**A Two-Helix Minibinder Against a ChrB C-Terminal Domain-Containing Protein**

The target is the ChrB C-terminal domain-containing protein from Pseudomonadota.

Target sequence: MLSPGEPQAVDGAIALLDRASYQARTWATRRHLWVDRAASAWLIKRFIDPQASFLWLDSPADCPADALGFDFDLATFTHIGDRVMFEVLRASFGVGNDKGLMGLGAMVHALDVGGSFVPEAAGFEAMLGGVRQRVADDDHLMREIGAVLDSLYLHFSGESQPARGKNKEIT

Starting binder sequence: NEFYRNQIAIMASLMRQLKGAIEAAEAAGEEGTEDYQIFREQYDQAEKNRDTYKELLEEALAQ

Computed backbone of the complex, before any changes:
């Protein structure tokens, strides 16, 4: 890591996938999202392609010719070994050295593959399950779980907001 | 046929970018990193998928 706030070789990590080639794209994966695919869609929308459109496919065969598939056989981006899709995307686009994304990745890995204990994992999975029971489709799921993932991102970043007891000595 | 040609092009573009990442990591002595392993393995998977789509295209053209 070099000095914060200075434009530098991080952008010149030109060996990473060039995000400019992946803007305003259609991204597609199988419908009925769960932990990894939901976190991956969140990562795409927040850090890779803010203008992303998503298709939640009934079958991989329905993937449009110009869409970027993820997390199915023959997709553009697939699982690599024991890594979850979130980890592959994070590394490929070079978004992965901050504590927030590392923490989210560890949580997703623990829920999908197992291994490490991540205290937040059970809570996230419970909330995801609850949201899934209430919503009609994956678009609605992503609107609700996206806010949860935004909050966990800040939590893992270590940049806690002060408790919102207002700036007063009330209660 | 258009679907297969587009997928081949997407895989080729992905492979080209990953090769750049691999070469940069090797030049920097970073072959021991997890990211390097991801780039290498992703390259191999993209190549396999590209070759699969090439075979599907050849089969479609033989019809």
């Amino acid at each position: 890591m070099l000095s914060p706030g200075e434009p530098q070789a991080v952008d010149g990590a030109i060996a990473l996938l060039d995000r400019a080639s992946y803007q305003a794209r259609t991204w597609a994966t199988r419908r009925h999202l769960w932990v990894d695919r939901a976190a991956s869609a969140w990562l795409i929308k927040r850090f890779i392609d803010p203008q992303a459109s998503f298709l939640w496919l009934d079958s991989p065969a329905d993937c449009p010719a110009d869409a970027l598939g993820f997390d199915f056989d023959l997709a553009t981006f697939t699982h690599i070994g024991d890594r979850v899709m979130f980890e592959v995307l994070r590394a490929s686009f070079g978004v992965g050295n901050d504590k927030g994304l590392m923490g989210l990745g560890a949580m997703v890995h623990a829920l999908d593959v197992g291994g490490s204990f991540v205290p937040e994992a059970a809570g996230f999975e419970a909330m995801l399950g609850g949201v899934r029971q209430r919503v009609a489709d994956d678009d609605h799921l992503m609107r609700e779980i996206g806010a949860v993932l935004d909050s966990l991102y800040l939590h893992f970043s270590g940049e806690s907001q002060p408790a919102r007891g207002k700036n007063k000595e009330i209660t | 046929n258009e679907f297969y040609r587009n997928q081949i092009a997407i895989m080729a573009s992905l492979m080209r970018q990953l090769k750049g990442a691999i070469e940069a990591a090797e030049a920097a002595g970073e072959e021991g990193t997890e990211d390097y392993q991801i780039f290498r393995e992703q390259y191999d998977q993209a190549e396999k998928n590209r070759d699969t789509y090439k075979e599907l295209l050849e089969e479609a053209l033989a019809q």

The structures and the effects of every sequence change described here are computed, inferred from how a structure prediction model rates each interface, and none has been measured.

1. The starting design is the first reference, and the first design makes three swaps in it, G20K/E30L/E34D. G20, on the binder's helix 1, only grazes target A15. E30, in the loop between the helices, has no steady partner, and E34, on helix 2, forms a salt bridge with target R83. If G20K/E30L/E34D is made, binding to the target is likely to be better, so all three swaps carry forward into the reference. In the model, K20 finds no steady contact, L30 lightly touches V10 and I14, and D34 keeps the salt bridge. The unchanged F39 also gains packing on A91. Trading a charge for a nonpolar side chain beside V10 and I14 may help, but the three swaps are not separated.

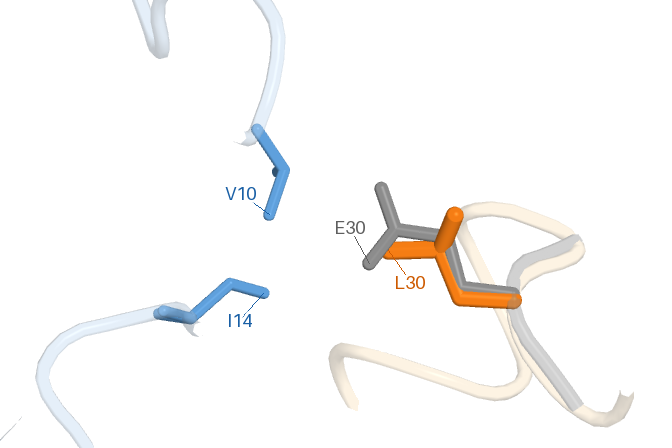
E30L beside target residues V10 and I14, with the old side chain in gray, the new one in orange and the target in blue. The close-ups each come from a single predicted structure, whose polar contacts are dashed; the description keeps to bonds found in a majority of the models.

2. The next design is L14I/F39M/Q45I. In the reference, L14 on helix 1 packs against target L17. On helix 2, F39 packs against L16, A91 and S92, while Q45 lightly touches T78 and I80. The L14I/F39M/Q45I variant shows much reduced predicted binding to the target, and the reference stands. I14 makes only light contacts, with L17, Y22, T76 and F77. M39 keeps L16 but loses A91 and S92, and I45 packs on I80. The unchanged I10 also loses its packing on T76. The loss of the aromatic ring at 39 is a plausible cost, though the swaps at 14 and 45 may share it.

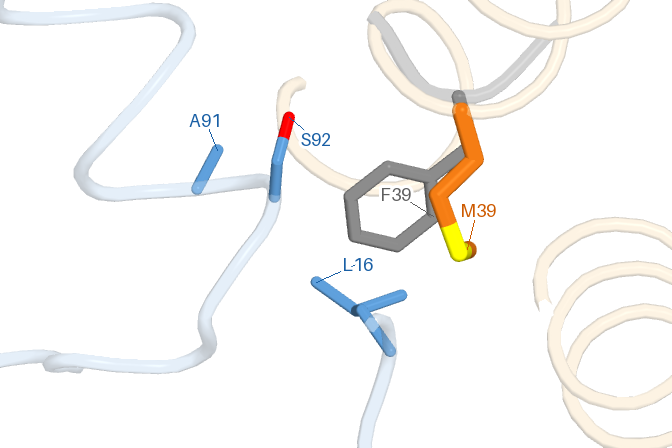
F39M beside target residues L16, A91 and S92.

3. Three helix 2 positions change in D34E/Q45L/Y53V. D34 holds the salt bridge with target R83, and Q45 lightly touches T78 and I80. Y53 packs on L74 and hydrogen-bonds to that residue's backbone. With D34E/Q45L/Y53V installed, the binder will, by the model's estimate, prove an inferior binder, and the swaps are dropped. E34 still pairs with R83, L45 brushes T78 and H79, and V53 has only a slight contact with L74. Elsewhere, M11 loses its packing on T76, and N49 its hydrogen bond to the backbone of A75. Valine is smaller than tyrosine and has no ring, so it probably covers L74 less well, but Q45L could also contribute.

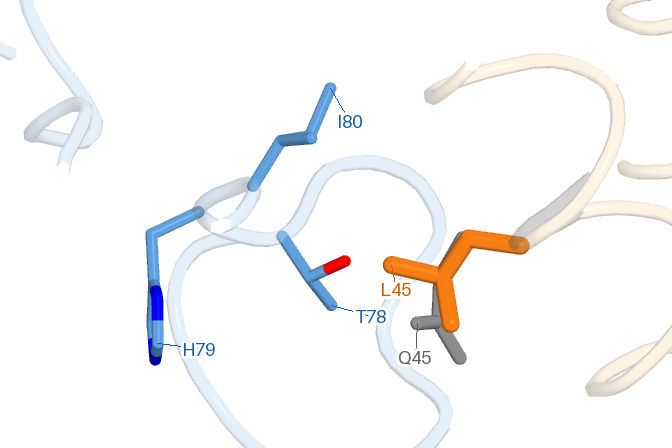
Q45L beside target residues T78, H79 and I80.

4. E41A/N49L alters two more helix 2 positions. E41 packs against target I80, while N49 packs on L74 and hydrogen-bonds to the backbone of A75. If E41A/N49L is made, binding to the target is likely to be far poorer, and the reference is unchanged. The model does not place this variant with confidence, so its new contacts cannot be read. Both swaps remove polar groups, and leucine cannot replace asparagine's side-chain hydrogen bond, which may be part of the cost. The pair does not show which loss matters more.

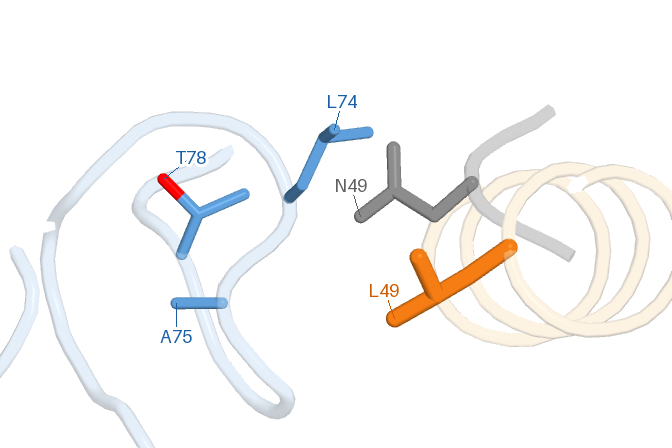
N49L beside target residues L74, A75 and T78.

5. L14F/Q17N/D35T spans both helices. L14 packs on target L17. Q17, also on helix 1, packs on L17 and hydrogen-bonds to the backbone of D18. D35, on helix 2, lightly touches R90 and A91. The L14F/Q17N/D35T variant shows greatly reduced predicted binding to the target and is set aside. No reliable placement emerges for any of the new side chains. Phenylalanine is bulkier than leucine and asparagine is shorter than glutamine, so a poor fit at either helix 1 position is possible, but the design cannot tell them apart.

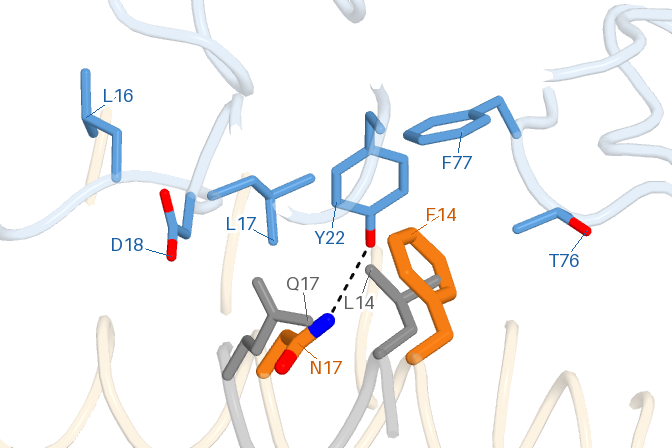
L14F and Q17N beside target residues L16, L17, D18, Y22, T76 and F77.

6. M11E/A21E places two acidic side chains on helix 1. M11 packs on target T76, and A21 lightly touches L16. With M11E/A21E installed, the binder is expected to prove a far inferior binder, and the reference remains as it was. The predicted pose is too uncertain for contacts to be assigned. Each swap puts a larger, charged group where a nonpolar one sat, and the one at 21 would lie near nonpolar L16. Either or both could be responsible.

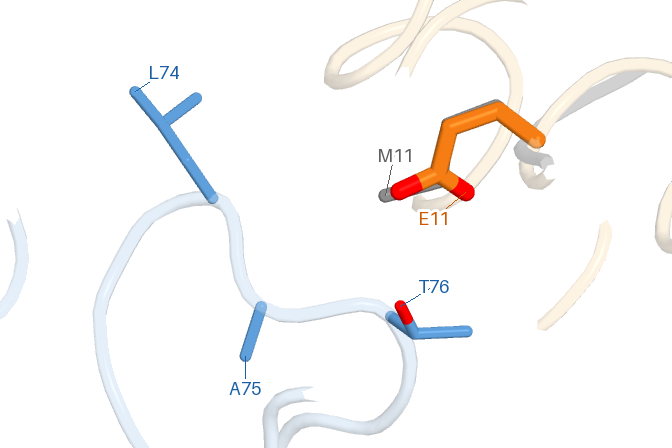
M11E beside target residues L74, A75 and T76.

7. Q17F/D35Q returns to two positions already varied. Q17 packs on target L17 and hydrogen-bonds to the backbone of D18, and D35 lightly touches R90 and A91. If Q17F/D35Q is made, binding to the target is likely to be much poorer, and neither swap is kept. Again the model settles on no dependable arrangement. Phenylalanine has no polar group with which to replace glutamine's hydrogen bond, which may explain part of the loss, although D35Q also removes a charge.

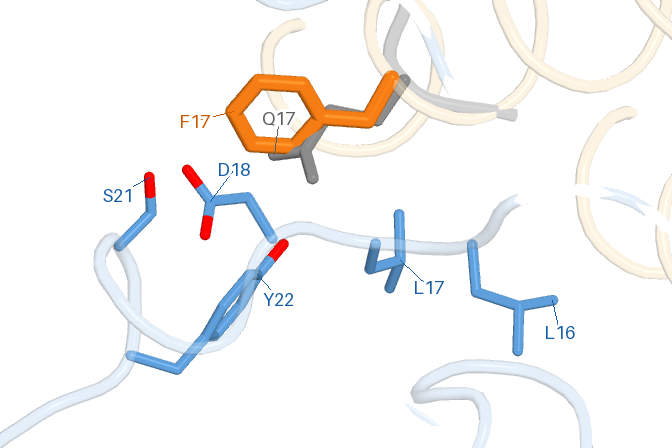
Q17F beside target residues L16, L17, D18, S21 and Y22.

8. I10A/F39Y joins a truncation on helix 1 to a conservative change on helix 2. I10 packs on target T76, and F39 packs on L16, A91 and S92. The I10A/F39Y variant shows reduced predicted binding to the target, so the reference does not move. A10 has no steady contact, whereas Y39 still packs on L16 and A91 but not S92. N49 also loses its hydrogen bond to the backbone of A75. Alanine is probably too small to fill isoleucine's place, but the added hydroxyl at 39 cannot be ruled out as a cause.

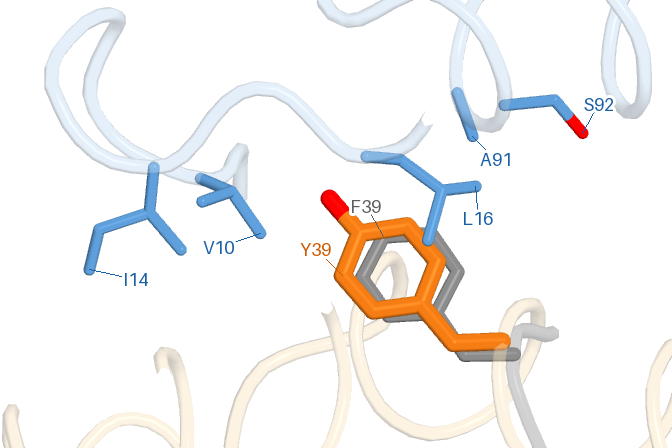
F39Y beside target residues V10, I14, L16, A91 and S92.

9. Q17F/Q42F puts an aromatic side chain on each helix. Q17 packs on target L17 and hydrogen-bonds to the backbone of D18. Q42, on helix 2, packs on I80 and hydrogen-bonds to S92. With Q17F/Q42F installed, the binder will, on this prediction, prove a far inferior binder, and both glutamines stay. The variant has no trustworthy pose. Both swaps give up hydrogen-bonding side chains for bulky nonpolar ones, a likely handicap, but the blame cannot be divided between them.

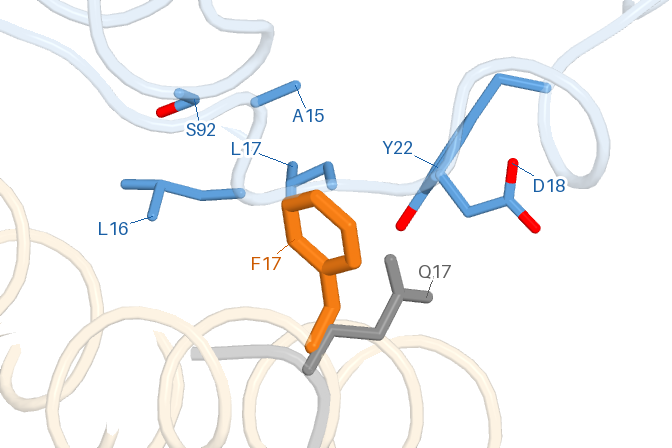
Q17F, with the variant laid onto the earlier design's pose, beside target residues A15, L16, L17, D18, Y22 and S92.

10. M11D/Y53F changes one residue on each helix. M11 packs on target T76, while Y53 packs on L74 and hydrogen-bonds to its backbone. If M11D/Y53F is made, binding to the target is likely to be better, and both swaps join the reference. D11 only grazes T76, and F53 keeps the packing on L74 without the hydrogen bond. F39 loses its contact with A91. The contacts alone do not explain the gain, since they mostly shrink. The design does suggest that an aromatic ring at 53 can serve without its hydroxyl, and that an acidic residue at 11 is not harmful in itself.

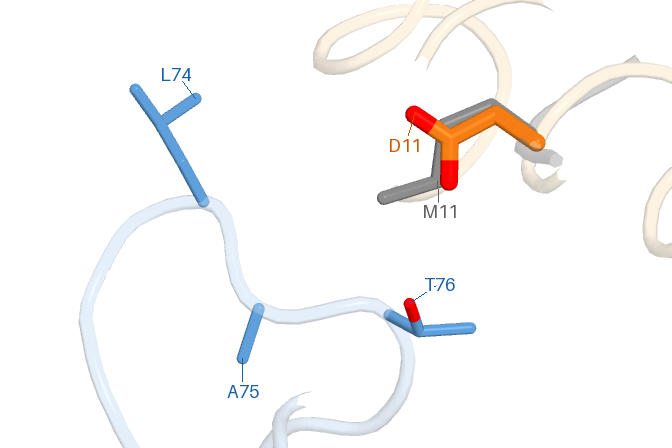
M11D beside target residues L74, A75 and T76.

11. E41K is a single swap that reverses a charge on helix 2. E41 packs on target I80. The E41K variant shows far weaker predicted binding to the target, and E41 is retained. K41 still packs on I80, so the loss of that contact is not the reason. Target R83 lies nearby, paired with E41 in the starting design, and a second positive charge close to it would probably be repelled.

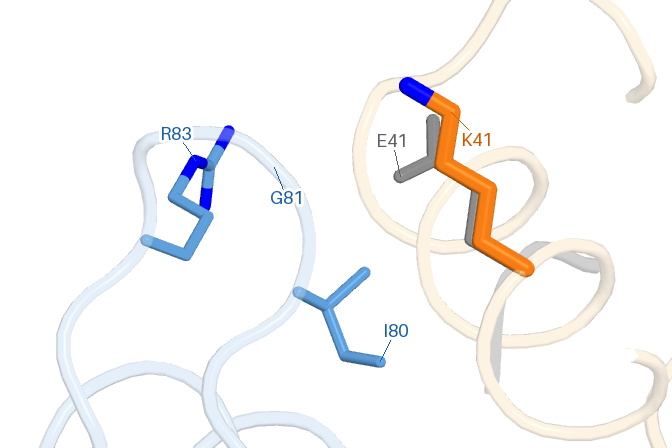
E41K beside target residues I80, G81 and R83.

12. N6S is also a single swap, near the start of helix 1, where N6 packs on target A65. With N6S installed, the binder is predicted to prove a superior binder, and S6 enters the reference. S6 packs on A65 just as N6 did, so the contacts do not account for the improvement. A smaller side chain may simply sit more easily against a small alanine.

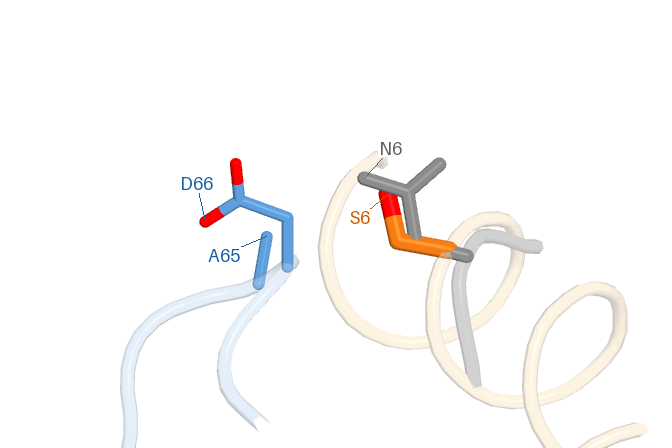
N6S beside target residues A65 and D66.

13. F3M/Q17M introduces two methionines on helix 1. F3 packs on target C63, P64 and A65. Q17 now packs on L17 and Y22, and hydrogen-bonds to both Y22 and the backbone of D18. If F3M/Q17M is made, binding to the target is likely to be far poorer, and the reference holds. The model gives no confident account of where the methionines lie. The first swap removes an aromatic ring and the second a hydrogen-bonding group. Either loss could matter.

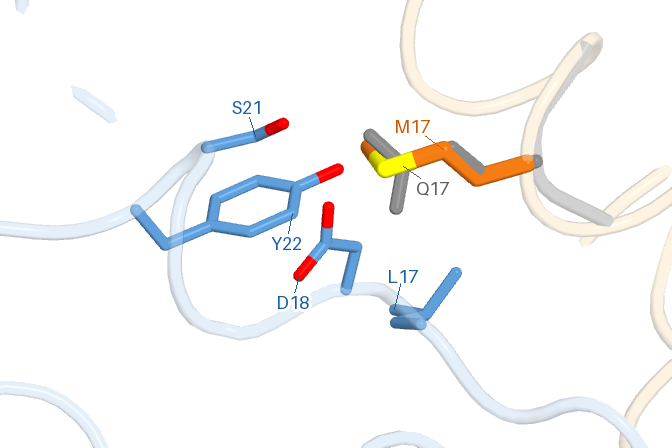
Q17M, with the variant laid onto the earlier design's pose, beside target residues L17, D18, S21 and Y22.

14. L18I is tested alone. L18, on helix 1, packs on target L17. The L18I variant shows reduced predicted binding to the target, and L18 stays. I18 keeps only a faint contact with L17. Leucine and isoleucine are equal in size and similarly nonpolar, so the difference probably comes from side-chain shape.

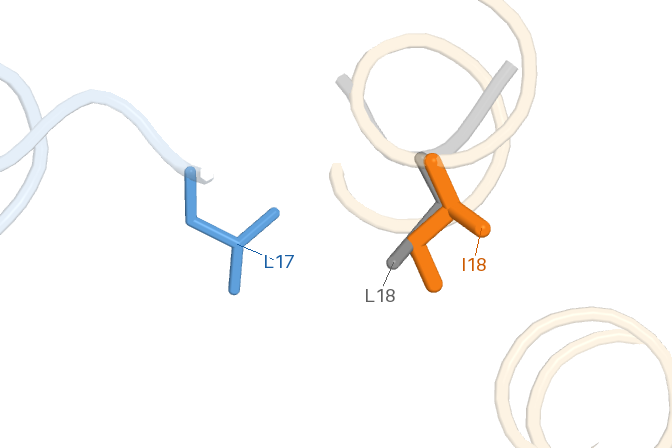
L18I beside target residue L17.

15. I10Q/Q17T/T33S combines two helix 1 swaps with one in the loop. I10 now packs on target D66, L68 and T76. Q17 packs on L17 and Y22, with hydrogen bonds to Y22 and the backbone of D18, and T33 has no steady contact. With I10Q/Q17T/T33S installed, the binder will, according to the model, prove a far inferior binder, and nothing is carried forward. The new contacts cannot be read with confidence. A polar side chain at 10 and a shorter one at 17 are both plausible causes, and the design does not separate them.

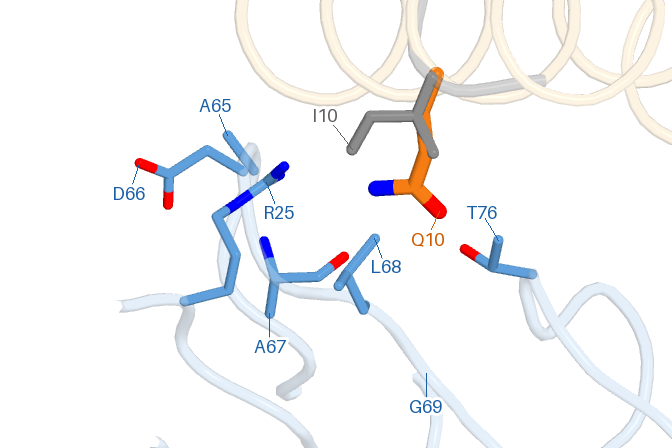
I10Q, with the variant laid onto the earlier design's pose, beside target residues R25, A65, D66, A67, L68, G69 and T76.

16. S6G/Q42M trims helix 1 and makes helix 2 less polar. S6 packs on target A65, and Q42 hydrogen-bonds to S92. If S6G/Q42M is made, binding to the target is likely to be better, and both swaps pass into the reference. G6 only skims A65, whereas M42 packs on F77, I80, V88 and S92. Methionine's nonpolar side chain suits this largely nonpolar patch, which probably outweighs the lost hydrogen bond, though S6G is not tested apart from it.

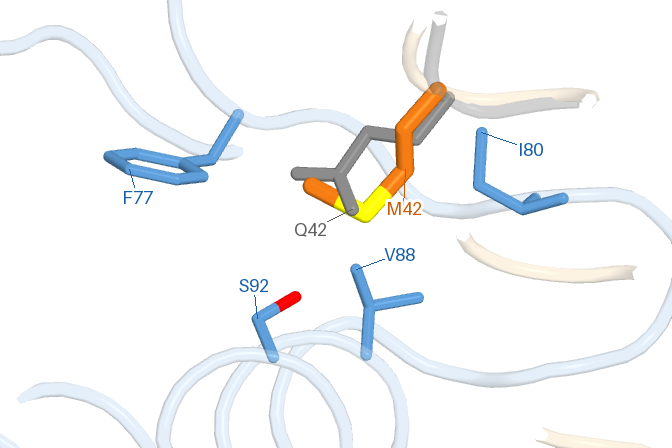
Q42M beside target residues F77, I80, V88 and S92.

17. Y36V is a single swap on helix 2, where Y36 lightly touches target I14. The Y36V variant shows essentially unchanged predicted binding to the target, and Y36 is kept. V36 makes the same light contact with I14. With so little contact on either side of the swap, the side chain here probably contributes little.

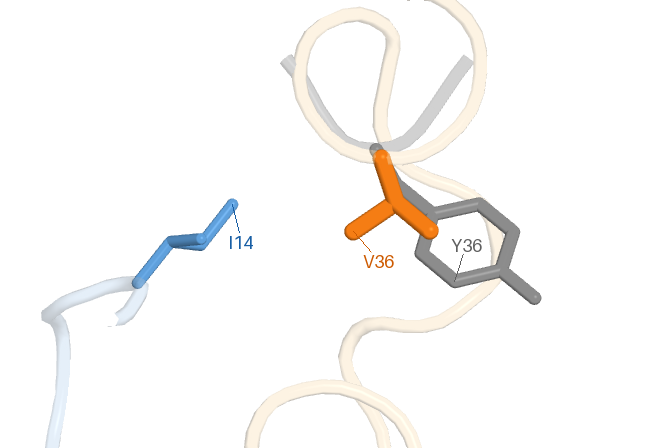
Y36V beside target residue I14.

18. E41D/L56K changes two helix 2 positions. E41 packs on target I80, and L56 has no steady contact. With E41D/L56K installed, the binder is expected to prove an equivalent binder, and the reference stays. D41 still packs on I80, K56 lightly touches L74, and A21 loses its packing on A15. Aspartate preserves the negative charge at 41, which may be why the change is tolerated.

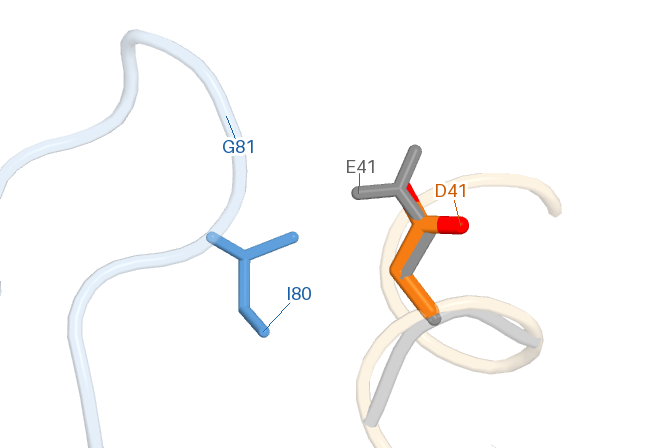
E41D beside target residues I80 and G81.

The best design overall is the reference set by design 16. It carries N6G, M11D, G20K, E30L, E34D, Q42M and Y53F relative to the start, and is predicted to bind far better than the starting design.

Final binder sequence: NEFYRGQIAIDASLMRQLKKAIEAAEAAGLEGTDDYQIFREMYDQAEKNRDTFKELLEEALAQ

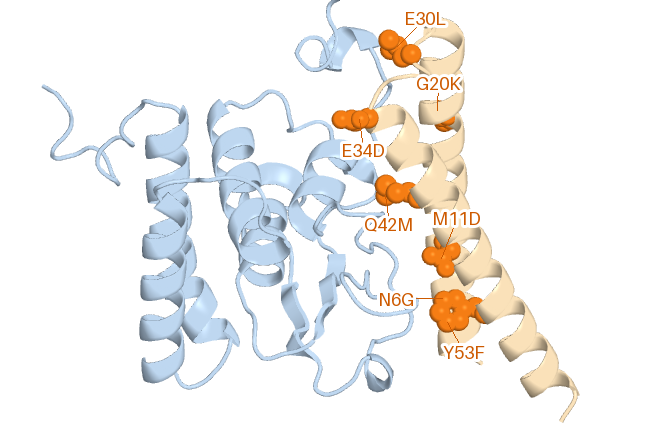
The whole final complex, with the target in pale blue, the binder in pale orange and the side chains that differ from the start as orange spheres.

Taken together, the predictions favor a binder that lays a mostly nonpolar face of two helices on this target and keeps a few well-placed polar groups. On helix 1, F3 covers C63, P64 and A65, I10 covers D66, L68 and T76, and L14 and L18 meet L17. Leucine is preferred to isoleucine at 18, where the swap stands alone. The evidence at 3, 10 and 14 comes only from combined swaps, but no replacement tried there is favored. Q17 is best left as glutamine, with its hydrogen bond to the backbone of D18. Every design that changes it is predicted to be far poorer, though always with other swaps present. Position 6 suits a small residue.

On helix 2, F39 and F53 call for aromatic rings, against I14 and S92 and against L74 respectively. Methionine at 42 appears to suit the patch formed by F77, I80, V88 and S92. Position 41 should stay acidic: aspartate is tolerated in its pair, while lysine alone is strongly disfavored, probably because R83 is close. Either acid at 34 can pair with R83. N49, which packs on L74 and hydrogen-bonds to the backbone of A75, is safest unchanged, although its one replacement came with E41A. Position 36 seems permissive.

What the predictions advise against is adding positive charge near R83, giving up the glutamine at 17, or shrinking the nonpolar side chains that cover the target. An acidic residue at 21 is also a risk, while the favorable design with aspartate at 11 shows that a charge at the edge of the interface need not be one.